A nanobody against ribosome-binding factor A

The surface this nanobody covered on ribosome-binding factor A, from a Clostridiales bacterium, was a patch of beta strands and loops bordered by helices, with exposed hydrophobic side chains in the middle and charges around the edge.

Target sequence: MSFRIDRLNSEMRKVIADVIDNKIKDPRVTQMVSVTNVEVAKDLKTAKVYLSIFGDEDKCKATFEAIRNAAGFIRKELSVAFSEIRSVPSLEFKLDTSMQYSSKIESILEDIKNGGGNNGN

Starting nanobody: QVQLQESGGGLVQAGGSLRLSCAASGRTSDIHSMGWFRQAPGKEREFVAAVRLRRGRTYYADSVKGRFTISRDNAKNTVFLQMNSLKPEDTAVYYCAGLFDEYTGGGPRPEYYWGKGTQVTVSS

Predicted complex (target, then binder):
Amino acid sequence: MSFRIDRLNSEMRKVIADVIDNKIKDPRVTQMVSVTNVEVAKDLKTAKVYLSIFGDEDKCKATFEAIRNAAGFIRKELSVAFSEIRSVPSLEFKLDTSMQYSSKIESILEDIKNGGGNNGN
Amino acid sequence: QVQLQESGGGLVQAGGSLRLSCAASGRTSDIHSMGWFRQAPGKEREFVAAVRLRRGRTYYADSVKGRFTISRDNAKNTVFLQMNSLKPEDTAVYYCAGLFDEYTGGGPRPEYYWGKGTQVTVSS
Repeated sequence: MSFRIDRLNSEMRKVIADVIDNKIKDPRVTQMVSVTNVEVAKDLKTAKVYLSIFGDEDKCKATFEAIRNAAGFIRKELSVAFSEIRSVPSLEFKLDTSMQYSSKIESILEDIKNGGGNNGN
Repeated sequence: QVQLQESGGGLVQAGGSLRLSCAASGRTSDIHSMGWFRQAPGKEREFVAAVRLRRGRTYYADSVKGRFTISRDNAKNTVFLQMNSLKPEDTAVYYCAGLFDEYTGGGPRPEYYWGKGTQVTVSS
């Protein structure tokens, strides 16, 4: 376990979340975004940024694309915040559906327990 | 651990109003956002509204914008959903959701918690 990488992941998550919430000016960023995880590669060249986006599907897709298109701006804000790093990683944005997935799995399990295949309590 | 408890659901005529409450108890100092989702029979759970607790920014689904208002108690442990001009299609179980940072030895990570839900039924 590397505390340096874990701390970097956590600190970058906070900066990226703040930039998305408060600094991106693209009017297509309309939906609530949660940055759920940041995974910086060990060589510091790339980072995966996981986003949960809440709201109507079409607006969530537009918000996601606007954030992806703002990757350069987000990288610039990261380089200001992390001036001790020679080159901040390039960003790959991914949708995190774990909140929706977890709810769906729980619903399926509830159906099974309540009588899908069991005919009793 | 955190517990979320909804209240305020019920039966109301179309055009009427209801006010839902969600109280958080337990480790509430880590809550940074709270909101509401709803699930009608046979449909997927859908986003309704949310608020950032520190700065107060609010978000609404298009289907409720202008009719519903999310707000927070200054004591910071309760959020409300004022639902006006209710329609039969608003009928659903309404769930409170909370987003928390869980602090372990490795730093903060987001956690999602759900309430048990409160039924809202809008008759025509």

Residues are numbered sequentially along each chain, without an antibody numbering scheme. Initially, the binder's CDR2 loop covered target Met32 and formed a salt bridge to target Asp21. Its framework lay against target Phe54 and Met99, and its CDR3 paired Asp101 with target Arg13. All structures and outcomes here were computed, so every statement about binding is a prediction with no measurement behind it. Each candidate carried one edit to the working design, the best design up to that point.

1. The first candidate had leucine in place of Pro110, a binder CDR3 residue with no steady target contact. Given this edit, the nanobody was predicted to bind better, and it became the working design. The pose shifted, and Leu110 packed against target Thr36 and made a backbone-to-backbone hydrogen bond with it. Proline lacks an amide hydrogen, so replacing it may have helped the loop pair with this strand. Binder Arg109 also reached target Asn37.

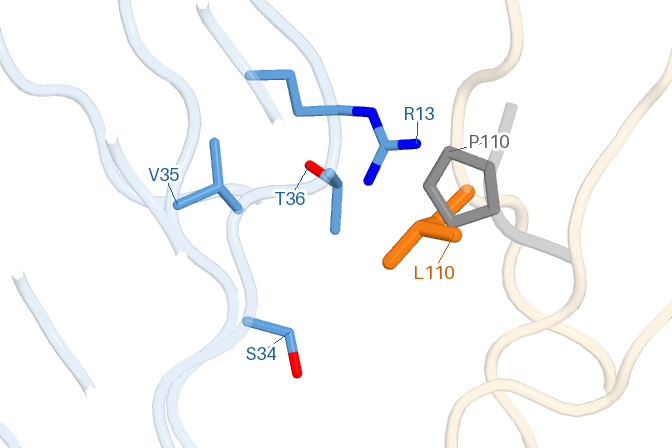
Leucine in place of binder Pro110 near target Arg13, Ser34, Val35 and Thr36, with the old side chain gray, the new one orange and target residues blue. Dashes in these pictures mark polar contacts in a single prediction; the description keeps to bonds found in a majority of the models.

2. Methionine went in place of binder Tyr112, in CDR3, which had touched target Thr36, Ser52, Phe54, Asp96, Ser98 and Met99 and hydrogen-bonded to Ser52. In this binder, the edit boosted predicted binding and was carried forward. Met112 kept only target Phe54 and Met99, while binder Glu44 gained contact with target Ser102. A flexible, nonpolar chain perhaps fitted the two hydrophobic residues better than a rigid ring, despite having fewer neighbors.

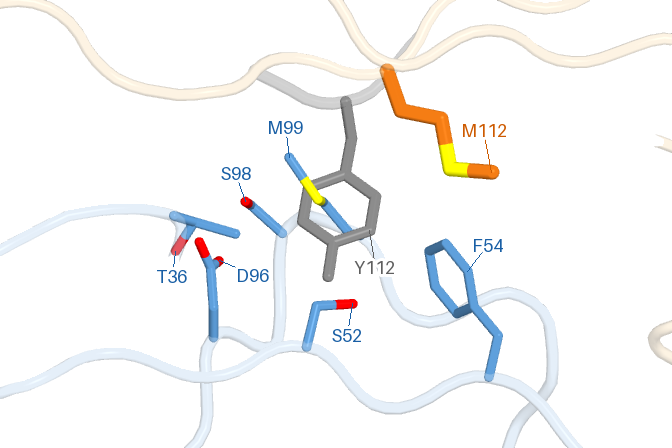
Methionine in place of binder Tyr112, with target Thr36, Ser52, Phe54, Asp96, Ser98 and Met99.

3. Threonine was tried in place of binder Pro108, which rested against Ser10 on a target helix from within CDR3. The takeaway was that predicted binding held steady, so proline stayed. Thr108 hydrogen-bonded to target Ser10 and Arg13, but the pose moved, and binder Glu44 and Arg57 lost their contacts with target Ser102 and Asp21. Gains and losses may have canceled.

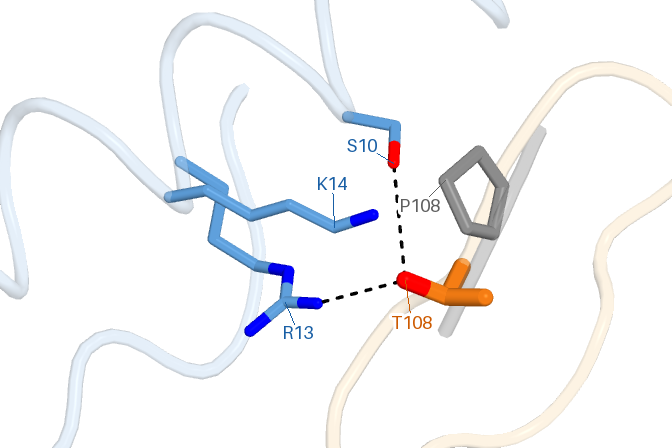
Threonine in place of binder Pro108, with target Ser10, Arg13 and Lys14.

4. This candidate had lysine in place of Ala50, a binder CDR2 residue that sat against target Met32. Compared with the working design, it produced far looser predicted binding and was dropped. No reliable pose emerged, so its contacts were unknown. A long, charged chain probably could not be accommodated where a methyl group had met a hydrophobic surface.

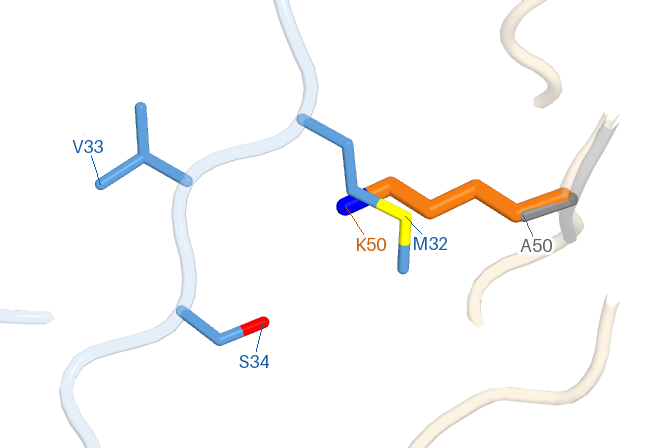
Lysine in place of binder Ala50, laid onto the earlier pose beside target Met32, Val33 and Ser34.

5. Isoleucine went in place of binder Leu99, a CDR3 residue touching target Met99. Against the target, this made for an essentially unchanged binder in the model, and leucine was retained. Ile99 leaned on target Phe54 instead, and binder Arg52 lost a hydrogen bond to target Ser34. Either isomer apparently supplied enough nonpolar bulk for this patch.

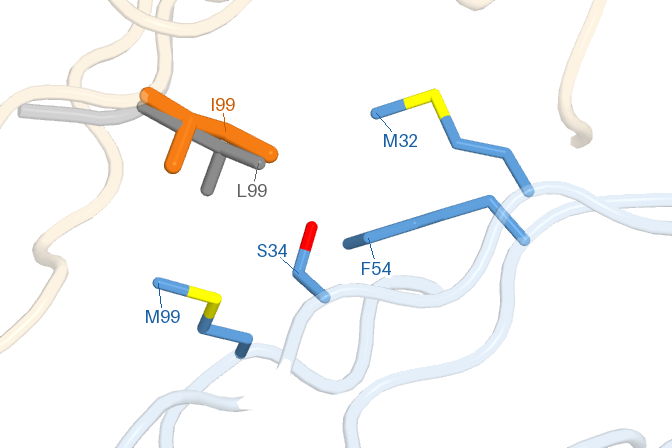
Isoleucine in place of binder Leu99, with target Met32, Ser34, Phe54 and Met99.

6. Phenylalanine was tried in place of binder Leu110, which by then packed against target Arg13 and Thr36 and kept its backbone bond to Thr36. In the calculations, the edit appeared to compromise binding, and it was rejected. The ring added contacts with target Ser34 and Met99, but the backbone bond disappeared, as did several contacts elsewhere, including binder Arg109 with target Asn37. The extra bulk may have pushed the loop off the strand.

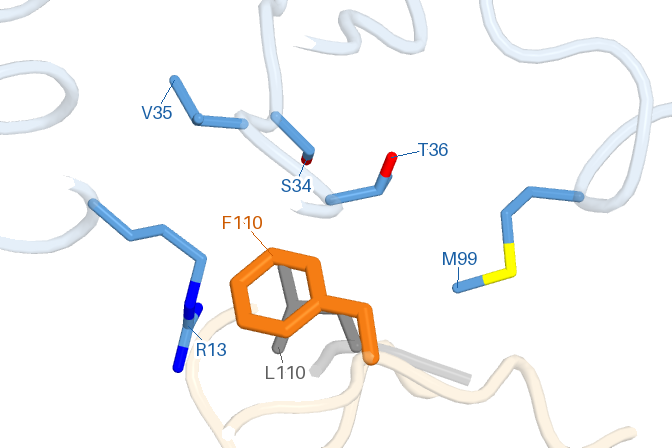
Phenylalanine in place of binder Leu110, with target Arg13, Ser34, Val35, Thr36 and Met99.

7. Arginine went in place of binder Ala50, the small CDR2 residue against target Met32. With this edit, the nanobody was expected to bind far worse, so alanine remained. As with lysine, the complex could not be modeled with confidence. Both results suggested a snug, nonpolar site, although they could not separate the cost of size from that of charge.

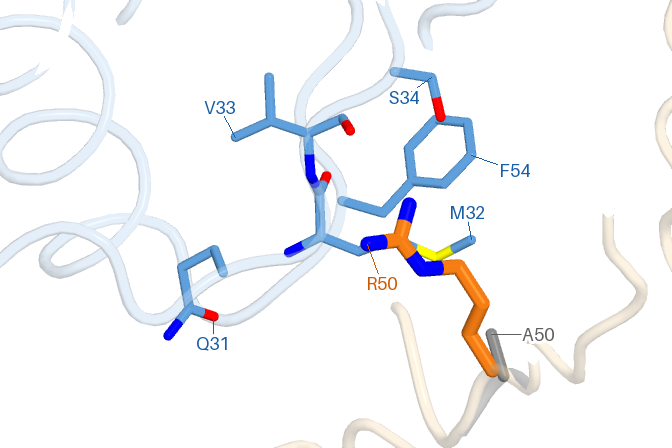
Arginine in place of binder Ala50, laid onto the earlier pose beside target Gln31, Met32, Val33, Ser34 and Phe54.

8. This candidate had glycine in place of binder Arg109, the CDR3 residue lying against target Asn37. The edit reduced predicted binding and was not kept. Gly109 only grazed target Arg13, Thr36 and Asn37. Losing the long side chain likely cost useful packing, and glycine may also have loosened the loop.

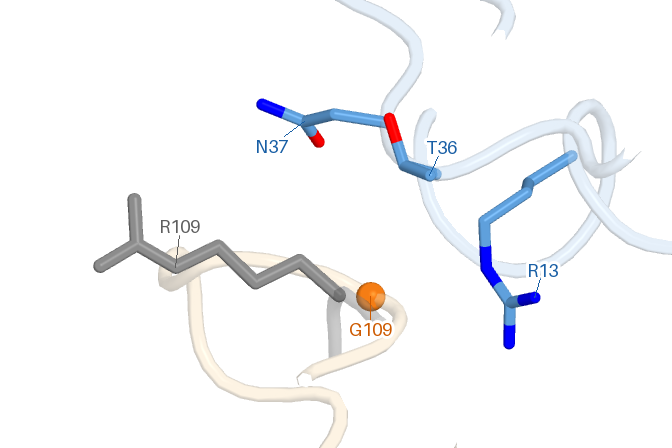
Glycine in place of binder Arg109, with target Arg13, Thr36 and Asn37.

9. Glycine was tried in place of binder Ser33, in CDR1, which merely brushed target Met32. Here the prediction was that binding stayed about level, and the working design stood. Gly33 had no lasting target contact. Binder Glu44 gained a hydrogen bond to target Ser102, while binder Arg57 lost one to the backbone of target Asp21. The serine side chain seemed to contribute little.

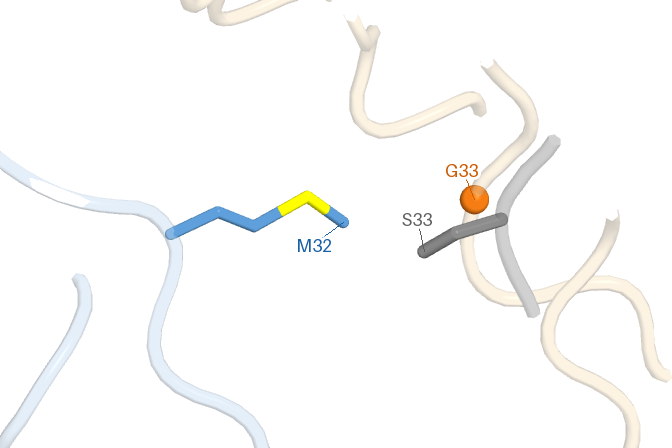
Glycine in place of binder Ser33, with target Met32.

10. Arginine went in place of binder Leu99, which packed against target Met99. Relative to the working design, it gave looser computed binding and was set aside. Arg99 hydrogen-bonded to target Ser52 but no longer packed against Met99, which binder Trp114 now touched. One polar bond was probably poor compensation for bringing a charge into a hydrophobic patch.

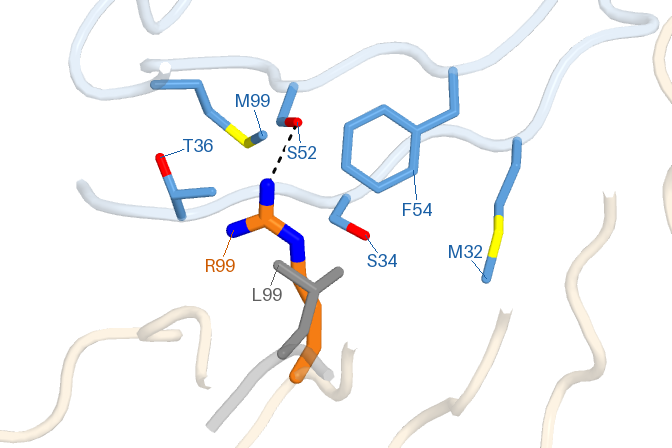
Arginine in place of binder Leu99, with target Met32, Ser34, Thr36, Ser52, Phe54 and Met99.

11. Alanine was tried in place of the same binder Leu99, next to target Met99. This made for a worse binder in the model, and leucine again stayed. Ala99 scarcely reached the methionine, and binder Glu44 lost contact with target Ser102. Taken with isoleucine and arginine, the result suggested that this position needed both nonpolar character and enough size to fill the space.

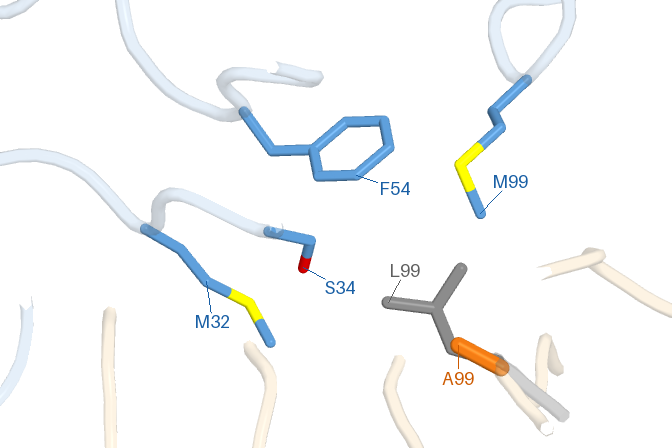
Alanine in place of binder Leu99, with target Met32, Ser34, Phe54 and Met99.

12. This candidate had tyrosine in place of binder Leu110, which touched target Arg13 and was backbone-bonded to target Thr36. The edit appeared to compromise predicted binding severely and was discarded. Tyr110 kept the backbone bond and lay along target Ser34, Val35 and Thr36, but it left Arg13, and binder Arg109 left target Asn37. Both aromatic rings therefore seemed a poor fit, though the contacts did not explain why tyrosine cost so much more.

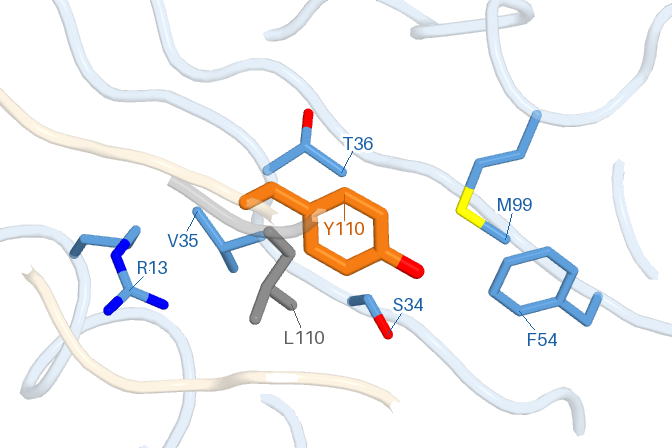
Tyrosine in place of binder Leu110, with target Arg13, Ser34, Val35, Thr36, Phe54 and Met99.

13. Methionine went in place of binder Leu110, again replacing the side chain that met target Arg13 and Thr36. Given this edit, the nanobody was predicted to bind worse, so leucine was kept. Met110 preserved the backbone bond and packing with Thr36 but traded Arg13 for target Met99, and binder Glu44 lost target Ser102. Of the residues tried here, only leucine combined the backbone bond with contact to Arg13, perhaps because of its compact, branched shape.

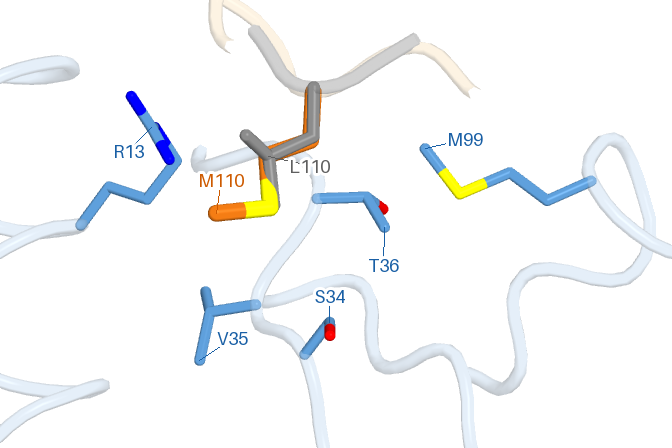
Methionine in place of binder Leu110, with target Arg13, Ser34, Val35, Thr36 and Met99.

14. Alanine was tried in place of binder Arg109, which rested on target Asn37. In this binder, the edit lowered predicted binding and was not adopted. Ala109 touched target Arg13 and made a backbone bond to target Thr36, but lacked the Asn37 contact. Since alanine fell short as glycine had, the missing long side chain was a likelier cause than flexibility alone.

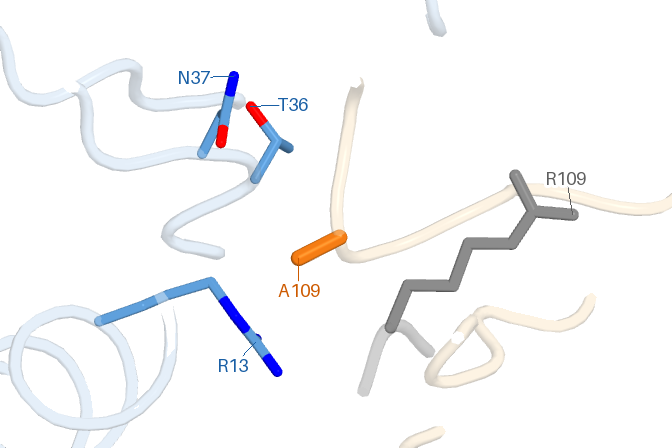
Alanine in place of binder Arg109, with target Arg13, Thr36 and Asn37.

15. Lysine went in place of binder Arg52, in CDR2. The arginine had formed a salt bridge with target Asp21, packed against Met32, and hydrogen-bonded to Ser34 and the Val33 backbone. The takeaway was that predicted binding improved, and this became the working design. Lys52 kept all of these except the Ser34 bond. Its slimmer tip may have fitted more easily, but the contacts alone did not account for the gain.

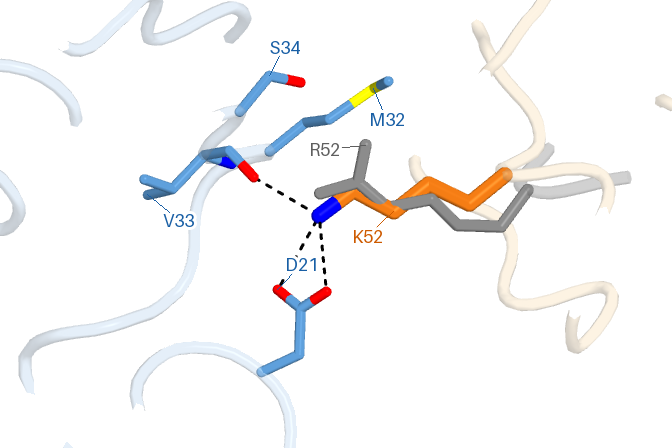
Lysine in place of binder Arg52, with target Asp21, Met32, Val33 and Ser34.

16. This candidate had tyrosine in place of binder Thr104, a CDR3 residue with no steady target contact. Compared with the working design, it produced roughly equivalent predicted binding, so threonine stayed. Tyr104 did not engage the target either, presumably because this part of the loop lay outside the interface.

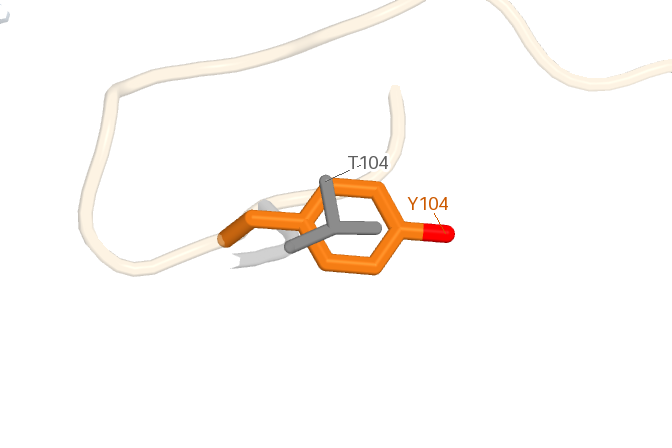
Tyrosine in place of binder Thr104, with no target residue close enough to be drawn.

The best design overall was candidate 15, carrying Leu110, Met112 and Lys52. It had a confidently modeled interface and was predicted to bind far better than the starting nanobody.

Final nanobody: QVQLQESGGGLVQAGGSLRLSCAASGRTSDIHSMGWFRQAPGKEREFVAAVKLRRGRTYYADSVKGRFTISRDNAKNTVFLQMNSLKPEDTAVYYCAGLFDEYTGGGPRLEMYWGKGTQVTVSS

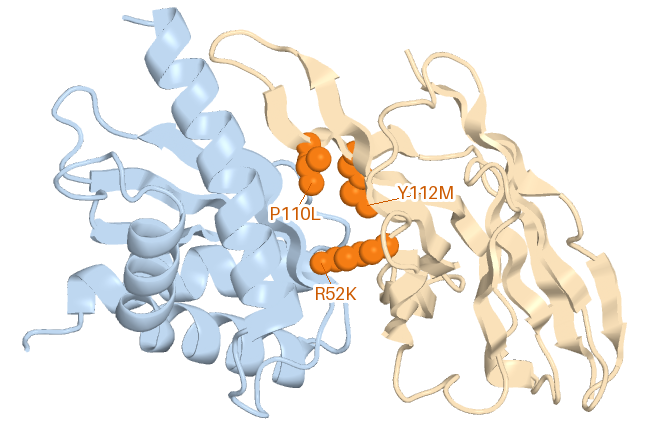
The whole final complex, with the target pale blue, the binder pale orange and the side chains that differ from the start as orange spheres.

On this target, the predictions favored nonpolar side chains of moderate size over Phe54 and Met99: methionine at binder position 112, and leucine or isoleucine at 99. Along the target's strand, they favored binder Leu110, backbone-bonded to Thr36 and touching Arg13, with binder Arg109 reaching Asn37. At target Met32 they favored a small alanine at binder position 50, together with lysine at 52 for the salt bridge to target Asp21. Binder Phe37 and Phe47 on target Phe54, and binder Asp101 paired with target Arg13, also appeared in both the starting and final interfaces but were never varied. Binder positions 33, 104 and 108 each tolerated the one edit tried.

The predictions argued against long, positively charged residues at binder position 50, arginine or alanine at 99, aromatic rings or methionine at 110, and very small residues at 109. Extra contacts or hydrogen bonds did not by themselves bring better predicted binding, and side chains that suited the local shape and polarity generally fared best.